The starting design was a nanobody against a glutaredoxin family protein from Desulfobulbales. All structures and binding outcomes here came from a prediction model, not from measurement.

Target sequence: MTENAMNKMPVRIYSLSTCVHCAALKKMLQRHDIPFEFTDIDLMAKDERRQFLQEIAPYNPQKTFPIIIINNKAIVGFRREMIERELGIS

Starting nanobody: QVQLQESGGGLVQAGGSLRLSCAASGRTNFIYAMGWFRQAPGKEREFVATVFWISGKTVYADFVKGRFTLSRDNAKNMVYLQMNSLKPEDTAVYYCGAETRPSAKFRDDKVDYWGQGTQVTVSS

Structure prediction before any mutation:
């Protein structure tokens, strides 16, 4: 039972619509009933996408996706074990 | 839904200092940027300063450069505006604002959530 996930605010995902790892992350969260919302940055308006990439560049220099925000922390990439630890599962 | 609560406004003499605070609650994972705008009587609301939530990068309006410093406390979801060397022209209602999506400019029509505002009055 992922009791913590049922009582937490939704996590936020920055993703690419064609990214296999991003899709895998979303499916993992769905299986564990963890609420989330996502933004596919490749589908954002051009000015919003440019602003986002500029602002996160020091934090994500390799432009790796997905980026998930859990408990005010950002995790870059589908780091399954780290993500599960932050969510209190497995 | 993000809720914002400002504090720290008041009356101060020219040359003095004030520190404004803004507390965020609710869906704070969804804050992209958080910062301050101000509105003097009879004027349009104008950008003062903002901080990008993930990286901590700050942006300031030209008129406040060197006098105001924006900082944040990640653990408390707080943003602070330290205002030094205040002038009578800084008199305004200061609003805390939060953006949940990236924007090309820090404009009030891109702010998704506003606080109620806090009055800053600088006397000569």
């Amino acid at each position: 039972m992922t009791e913590n996930a049922m009582n937490k605010m939704p996590v936020r995902i920055y993703s690419l619509s064609t990214c296999v790892h991003c899709a895998a992350l979303k499916k993992m969260l769905q299986r564990h009933d963890i609420p989330f919302e996502f933004t596919d940055i490749d589908l954002m308006a051009k000015d919003e996408r440019r602003q986002f990439l500029q602002e996160i560049a020091p934090y994500n220099p390799q432009k790796t996706f997905p980026i998930i925000i859990i408990n005010n922390k950002a995790i870059v990439g589908f780091r399954r074990e780290m993500i599960e630890r932050e969510l209190g599962i497995s | 839904q993000v809720q914002l609560q400002e504090s720290g406004g008041g009356l101060v003499q020219a040359g003095g200092s004030l520190r404004l605070s803004c507390a965020a609650s609710g869906r704070t994972n969804f804050i992209y940027a958080m910062g301050w705008f101000r509105q003097a009587p009879g004027k349009e609301r104008e950008f003062v300063a903002t901080v990008f939530w993930i990286s901590g990068k700050t942006v300031y309006a030209d008129f406040v450069k060197g006098r105001f410093t924006l900082s944040r406390d990640n653990a408390k979801n707080m943003v602070y505006l330290q205002m030094n060397s205040l002038k009578p022209e800084d008199t305004a209602v200061y609003y805390c604002g939060a953006e949940t999506r990236p924007s090309a400019k820090f404009r009030d029509d891109k702010v998704d959530y506003w606080g109620q505002g806090t009055q800053v009055t600088v006397s000569s």

Residues are numbered sequentially along each chain, without an antibody numbering scheme. The binder's CDR1 lay against the target's strands and adjoining loops: R27 formed a salt bridge with target E37, N29 hydrogen-bonded to the target backbone, and F30 rested on target P10, R12 and E37. In CDR2, I54 sat among target Y14, I56, Y59 and I69, while F52 and K57 met the helical target residue E55. CDR3 contributed T100 and P102.

## Candidate 1: K57I

Binder K57 had paired with target E55. For the K57I variant, the interface was predicted to bind worse. No reliable pose emerged, plausibly because isoleucine cannot offer glutamate a positive charge.

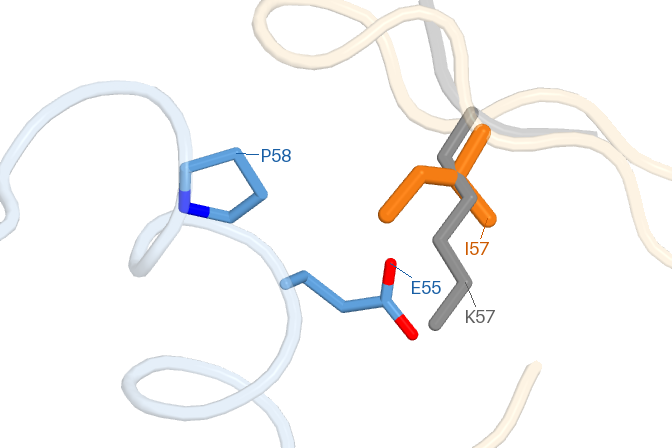
K57I overlaid on the earlier pose near target E55 and P58, with the old side chain gray, the new one orange and target residues blue. Throughout, dashed lines are the polar contacts of just the one model drawn; the text goes by what most predictions agree on, which may be fewer bonds.

## Candidate 2: Y32M, P102T, A104F

Binder P102 had nestled against target M44, E48, Q51 and F52, while Y32 and A104 only grazed that helix. Together the replacements greatly weakened predicted binding. The model could not place the binder confidently, and no single replacement could be blamed.

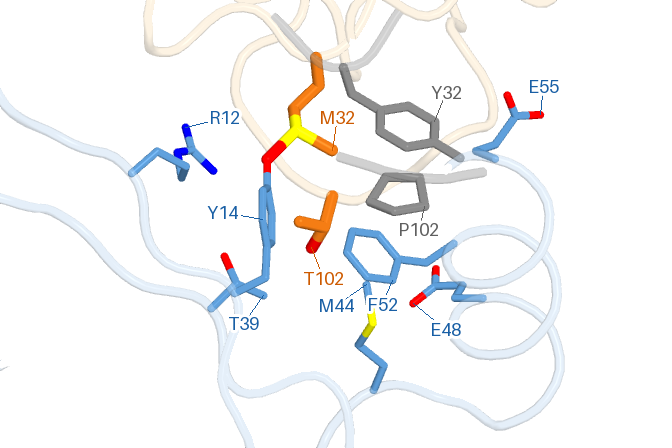
P102T and Y32M with target Y14, M44, E48, F52 and E55.

## Candidate 3: T100R

Binder T100 had hydrogen-bonded to target R12 through its backbone. Swapped into the running best, T100R left predicted binding about the same. Arginine kept that bond and added a salt bridge to target E37, perhaps redundant beside binder R27. It was not carried forward.

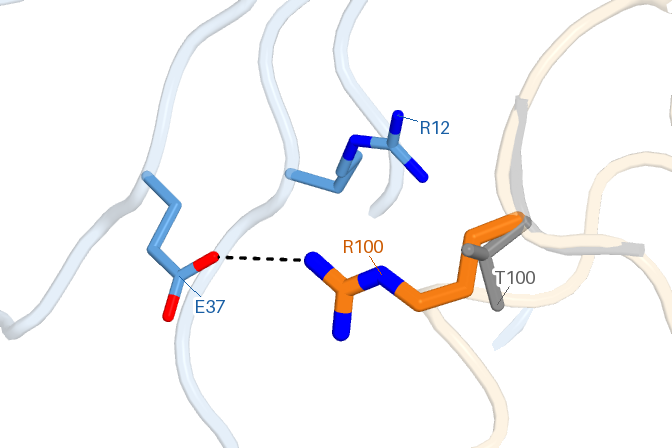
T100R with target R12 and E37.

## Candidate 4: T100W, P102E, A104H

These replacements covered CDR3's contacts with target R12, M44 and the nearby helix. The short version: much worse binding was expected. The pose was uncertain. Glutamate may have been repelled by target E48, though the other replacements could also have contributed.

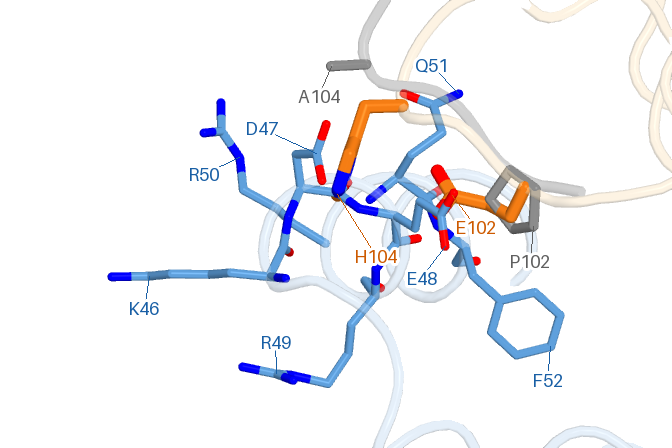
P102E and A104H overlaid on the earlier pose near target D47, E48, Q51 and F52.

## Candidate 5: N29R, Y32H

Binder N29 had touched target M9 and I69 and bonded to the backbone of P10 and N72; Y32 made only light contact. With both replaced, the modelled complex seemed far more loosely bound. It had no dependable pose, possibly because arginine was too long for the asparagine's niche.

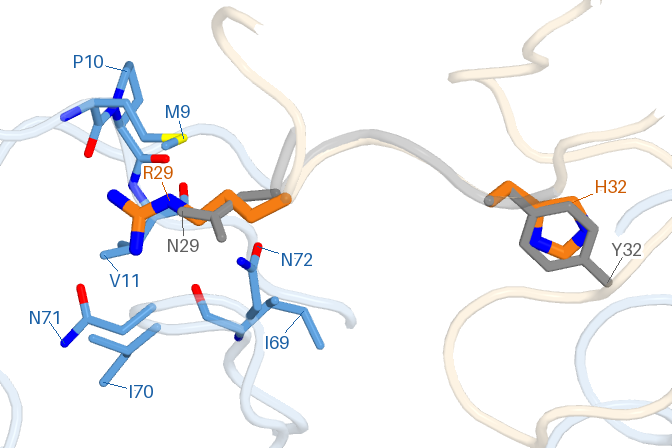
N29R and Y32H overlaid on the earlier pose near target M9, P10, I69 and N72.

## Candidate 6: N29D, F52L, S103Q

Besides N29's backbone partners, this candidate involved target E55, under binder F52, and target Q51, brushed by binder S103. Predicted binding was severely impaired, and placement was unreliable. Aspartate cannot donate hydrogen bonds as asparagine does, one possible cause among three.

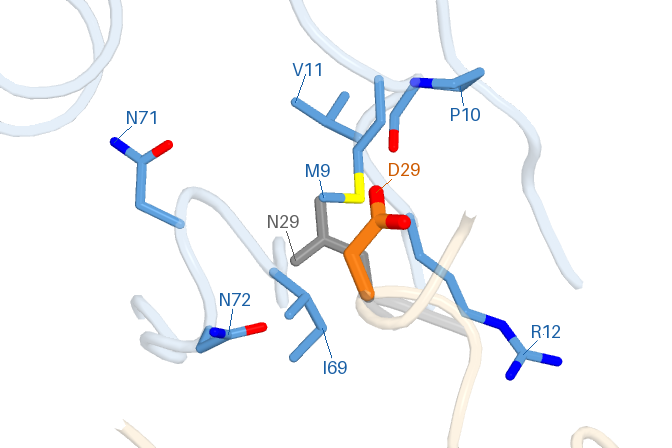
N29D overlaid on the earlier pose near target P10, I69 and N72.

## Candidate 7: I54L, K57R, D109E

Binder I54 had occupied the hydrophobic patch around target Y14, K57 had paired with target E55, and D109 had no steady partner. For this variant, the interface was predicted to bind better, and it became the running best.

L54 traded target I69 for target F52 and gained a backbone hydrogen bond to target Y59. R57 kept the salt bridge, and E109 still made no steady contact. The two CDR2 replacements seemed the likelier contributors, but this candidate could not separate them.

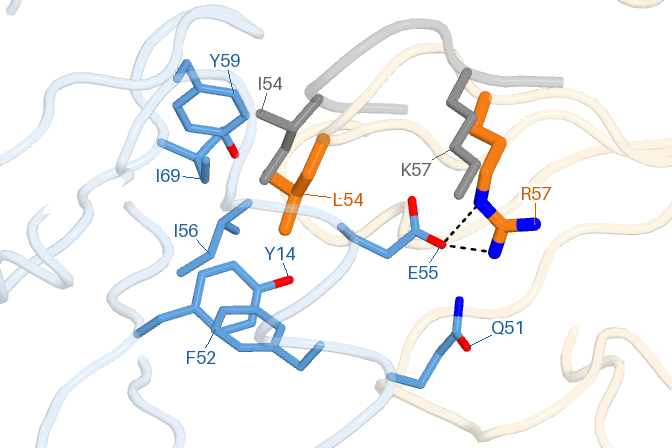
I54L and K57R with target Y14, F52, E55, I56 and Y59.

## Candidate 8: Y32W, P102E

Binder Y32 and P102 both leaned on target F52, with P102 also touching target M44. The pair sharply weakened predicted binding and left the pose unresolved. Tryptophan's bulk or a charge against nonpolar residues might have been responsible.

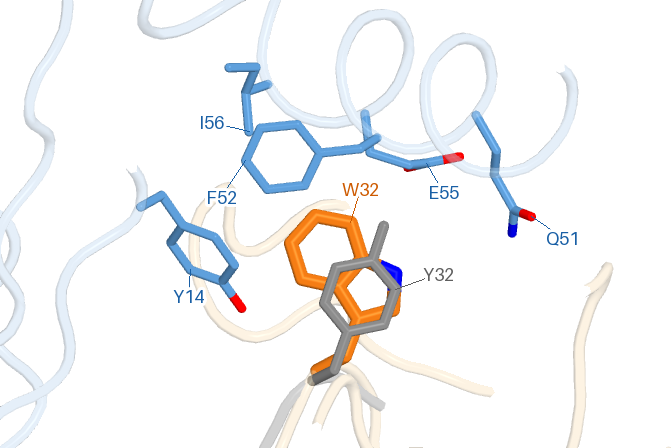
Y32W with target Y14, Q51, F52 and E55.

## Candidate 9: R57W, S103Y

Binder R57 had paired with target E55, and S103 had skimmed target E48 and Q51. Swapped into the running best, the two aromatics badly impaired predicted binding. No convincing pose remained; as with K57I, losing the positive charge was a plausible factor.

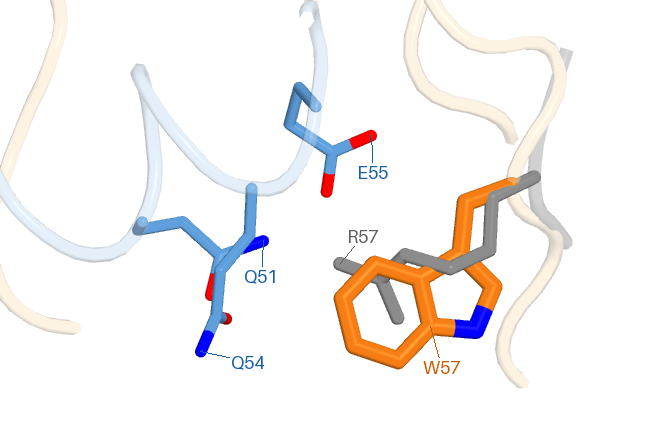
R57W overlaid on the earlier pose near target Q51, Q54 and E55.

## Candidate 10: G26M, T100E

Binder G26 had lain at the fringe near target M9, and T100 had bonded to target R12. The short version: likely much worse binding, by prediction. Without a trustworthy pose, contacts offered no explanation.

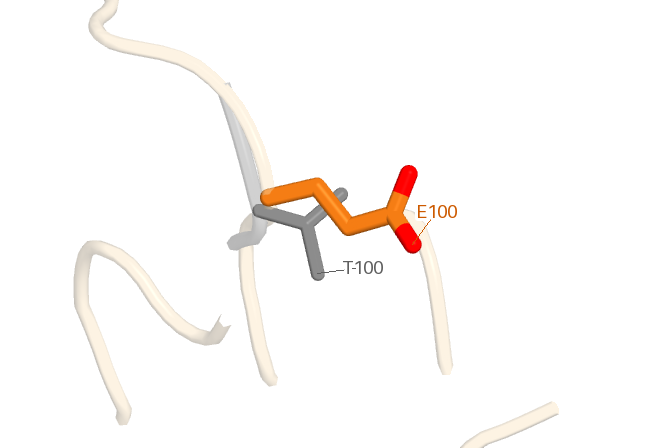
T100E, with no target residue close enough to draw.

## Candidate 11: T100L

This replacement addressed binder T100 and its backbone bond to target R12 alone. With T100L, the modelled complex seemed more loosely bound. L100 had no steady contact, binder F30 lost its own bond to target R12, and L54 left target Y14. Leucine may have shifted how the loops sat.

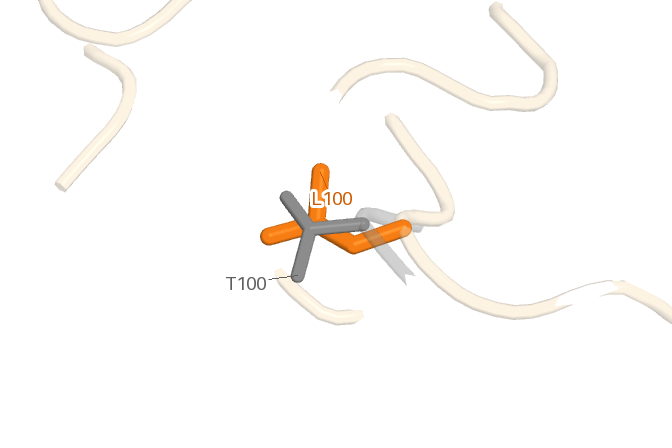
T100L, with no target residue within drawing range.

## Candidate 12: F52Y

Binder F52 had rested on target E55. Predicted binding under F52Y was improved, making it the running best. Y52 also reached target Q51, and binder Y32 gained a hydrogen bond to that residue, although some CDR1 contacts disappeared. The added hydroxyl probably suited this polar helix face.

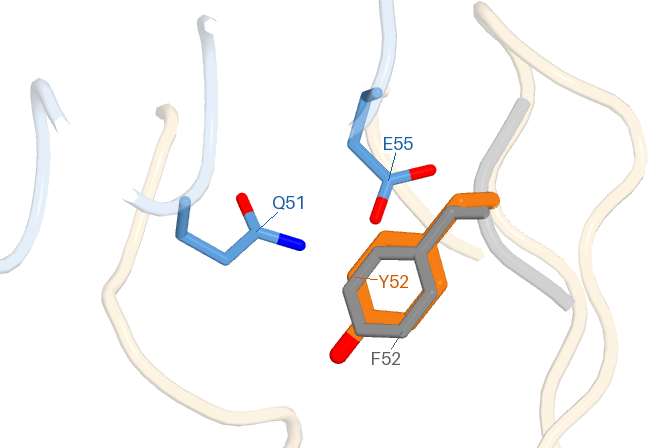
F52Y with target Q51 and E55.

## Candidate 13: S55R

Binder S55 had packed against and hydrogen-bonded to target E55. For the S55R variant, the interface was predicted to bind worse. Arginine formed a salt bridge there and reached target P58 and Y59, but binder L54 lost target Y14. The longer side chain may have disturbed its neighbour's packing.

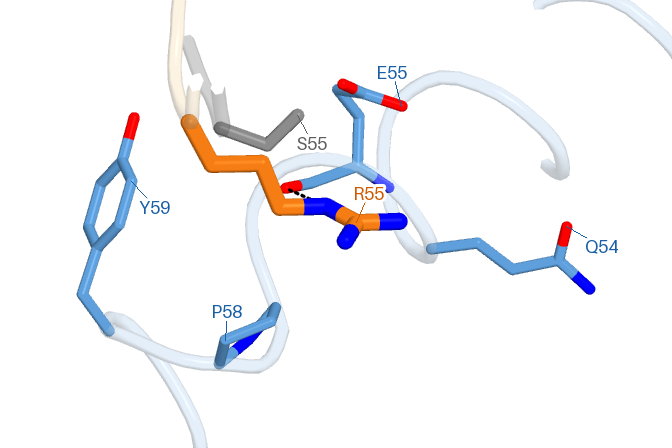
S55R with target E55, P58 and Y59.

## Candidate 14: R27L, F30R

Binder R27 had paired with target E37, while F30 covered target P10, V11, R12 and E37. Together the replacements improved predicted binding and were carried forward.

R30 took over the salt bridge despite lying near the like-charged target R12, and L27 only brushed target M9. Binder T28 gained contact with target M9, and N29 with target V11 and N72. Moving the charge may have seated CDR1 better.

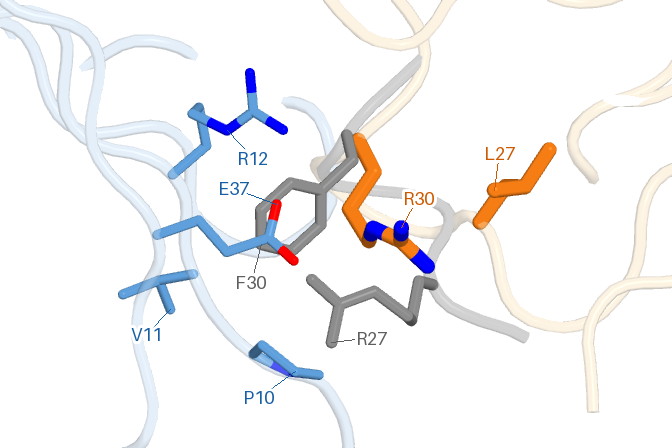
F30R and R27L with target P10, V11, R12 and E37.

## Candidate 15: G26R, Y52G, W53Y

Binder Y52 had lain on target E55, while G26 and W53 lightly touched target M9 and N72, respectively. Swapped into the running best, the trio strongly impaired predicted binding. The pose was indeterminate; stripping away the ring at position 52 was a reasonable, unproven suspect.

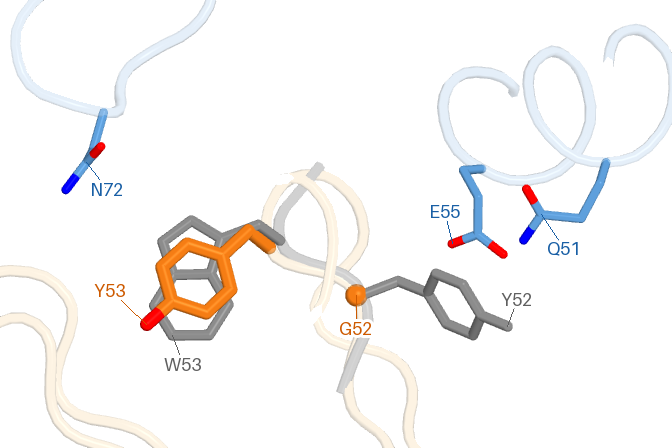
Y52G and W53Y overlaid on the earlier pose near target Q51, E55 and N72.

## Candidate 16: R30F, T100L

Binder R30 had paired with target E37, and T100 had bonded to target R12. The short version: far worse binding was predicted. F30 regained its earlier packing and L100 kept the backbone bond, but the T28 and N29 gains vanished. With leucine at 27, CDR1 had no arginine left for target E37, which probably mattered.

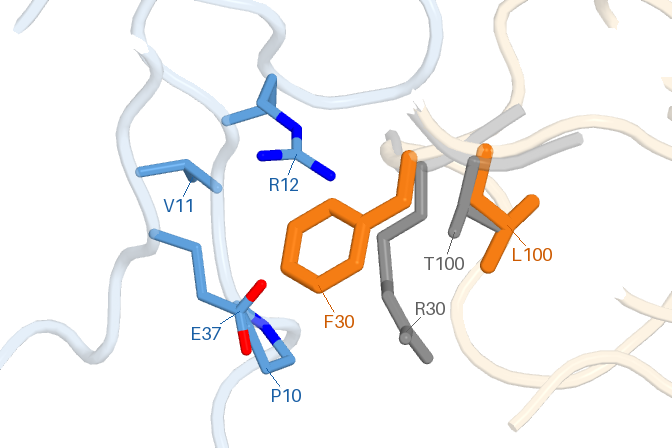
R30F and T100L with target P10, V11, R12 and E37.

## Candidate 17: R30F, Y32F

Binder R30 had held target E37, while Y32 hydrogen-bonded to target Q51 and touched target F52. With two phenylalanines, the modelled complex seemed much more loosely bound. Both rings packed against the target, but the salt bridge and hydrogen bond were gone. Nonpolar contact apparently could not compensate, though the losses were not separated.

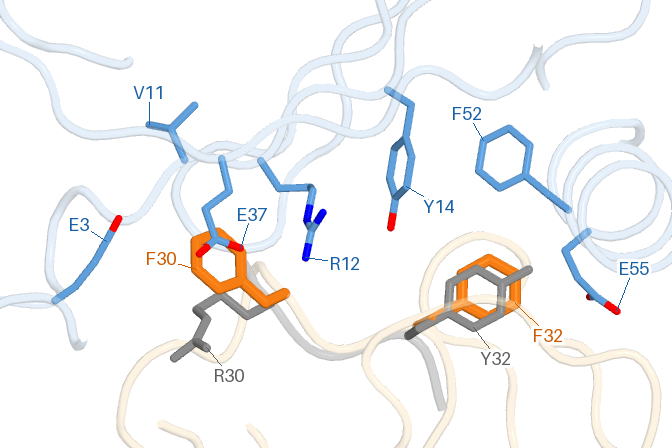
Y32F and R30F with target R12, E37, F52 and E55.

## Candidate 18: L54T

Binder L54 had packed against target Y14, F52 and I56. Predicted binding under L54T was heavily impaired, with no credible pose. Threonine was probably too small and polar for this hydrophobic patch.

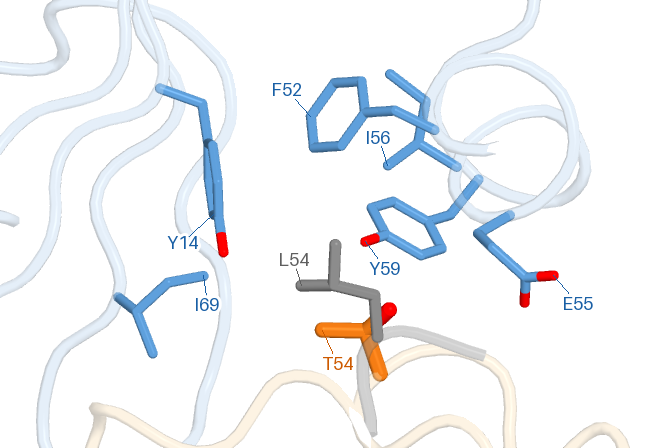
L54T overlaid on the earlier pose near target Y14, F52, I56 and Y59.

## Candidate 19: R57K

Binder R57 had formed a salt bridge with target E55. For the R57K variant, the interface was predicted to bind far worse. Lysine hardly reached that glutamate, binder Y32 lost target Q51, and L54 slipped off target Y14. Lysine had made the bridge in the starting design, so arginine's longer reach and broader head seemed to matter in this later arrangement.

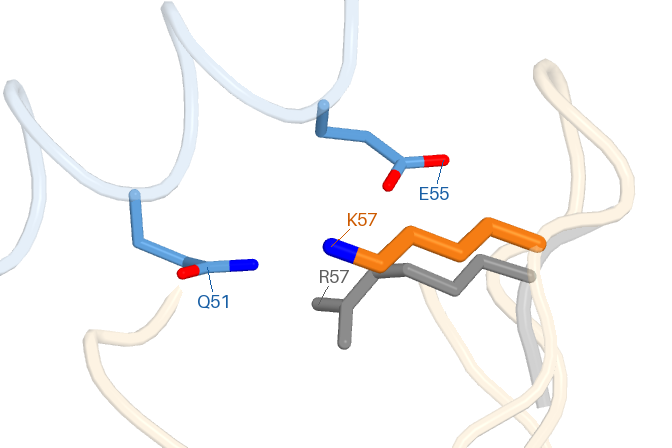
R57K with target Q51 and E55.

## The final design and the target's preferences

Candidate 14 was the overall best, carrying R27L, F30R, F52Y, I54L, K57R and D109E. It had a confident modelled interface and was predicted to bind far better than the start.

Final nanobody: QVQLQESGGGLVQAGGSLRLSCAASGLTNRIYAMGWFRQAPGKEREFVATVYWLSGRTVYADFVKGRFTLSRDNAKNMVYLQMNSLKPEDTAVYYCGAETRPSAKFRDEKVDYWGQGTQVTVSS

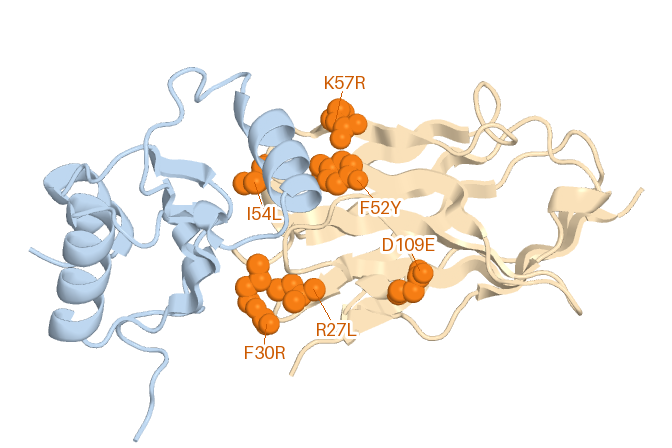
The final complex, with the target pale blue, the binder pale orange and side chains differing from the start as orange spheres.

The predictions favored a hydrophobic anchor flanked by two salt bridges: leucine at binder 54 against target Y14, F52 and I56, arginine at 57 for target E55, and a CDR1 arginine for target E37, placed at 30 alongside L27. Tyrosine at binder 52 and serine at 55 suited the polar helix face. The best design also retained N29 against the target backbone, Y32 at target Q51, and P102 on target M44 and F52, although these were only ever replaced in combination.

The predictions argued against a small polar residue at binder 54, giving up arginine at 57, leucine at 100, and leaving target E37 unpaired. Extra salt bridges from 55 or 100 brought no predicted gain, so a charge appeared useful only where it fitted the surrounding packing.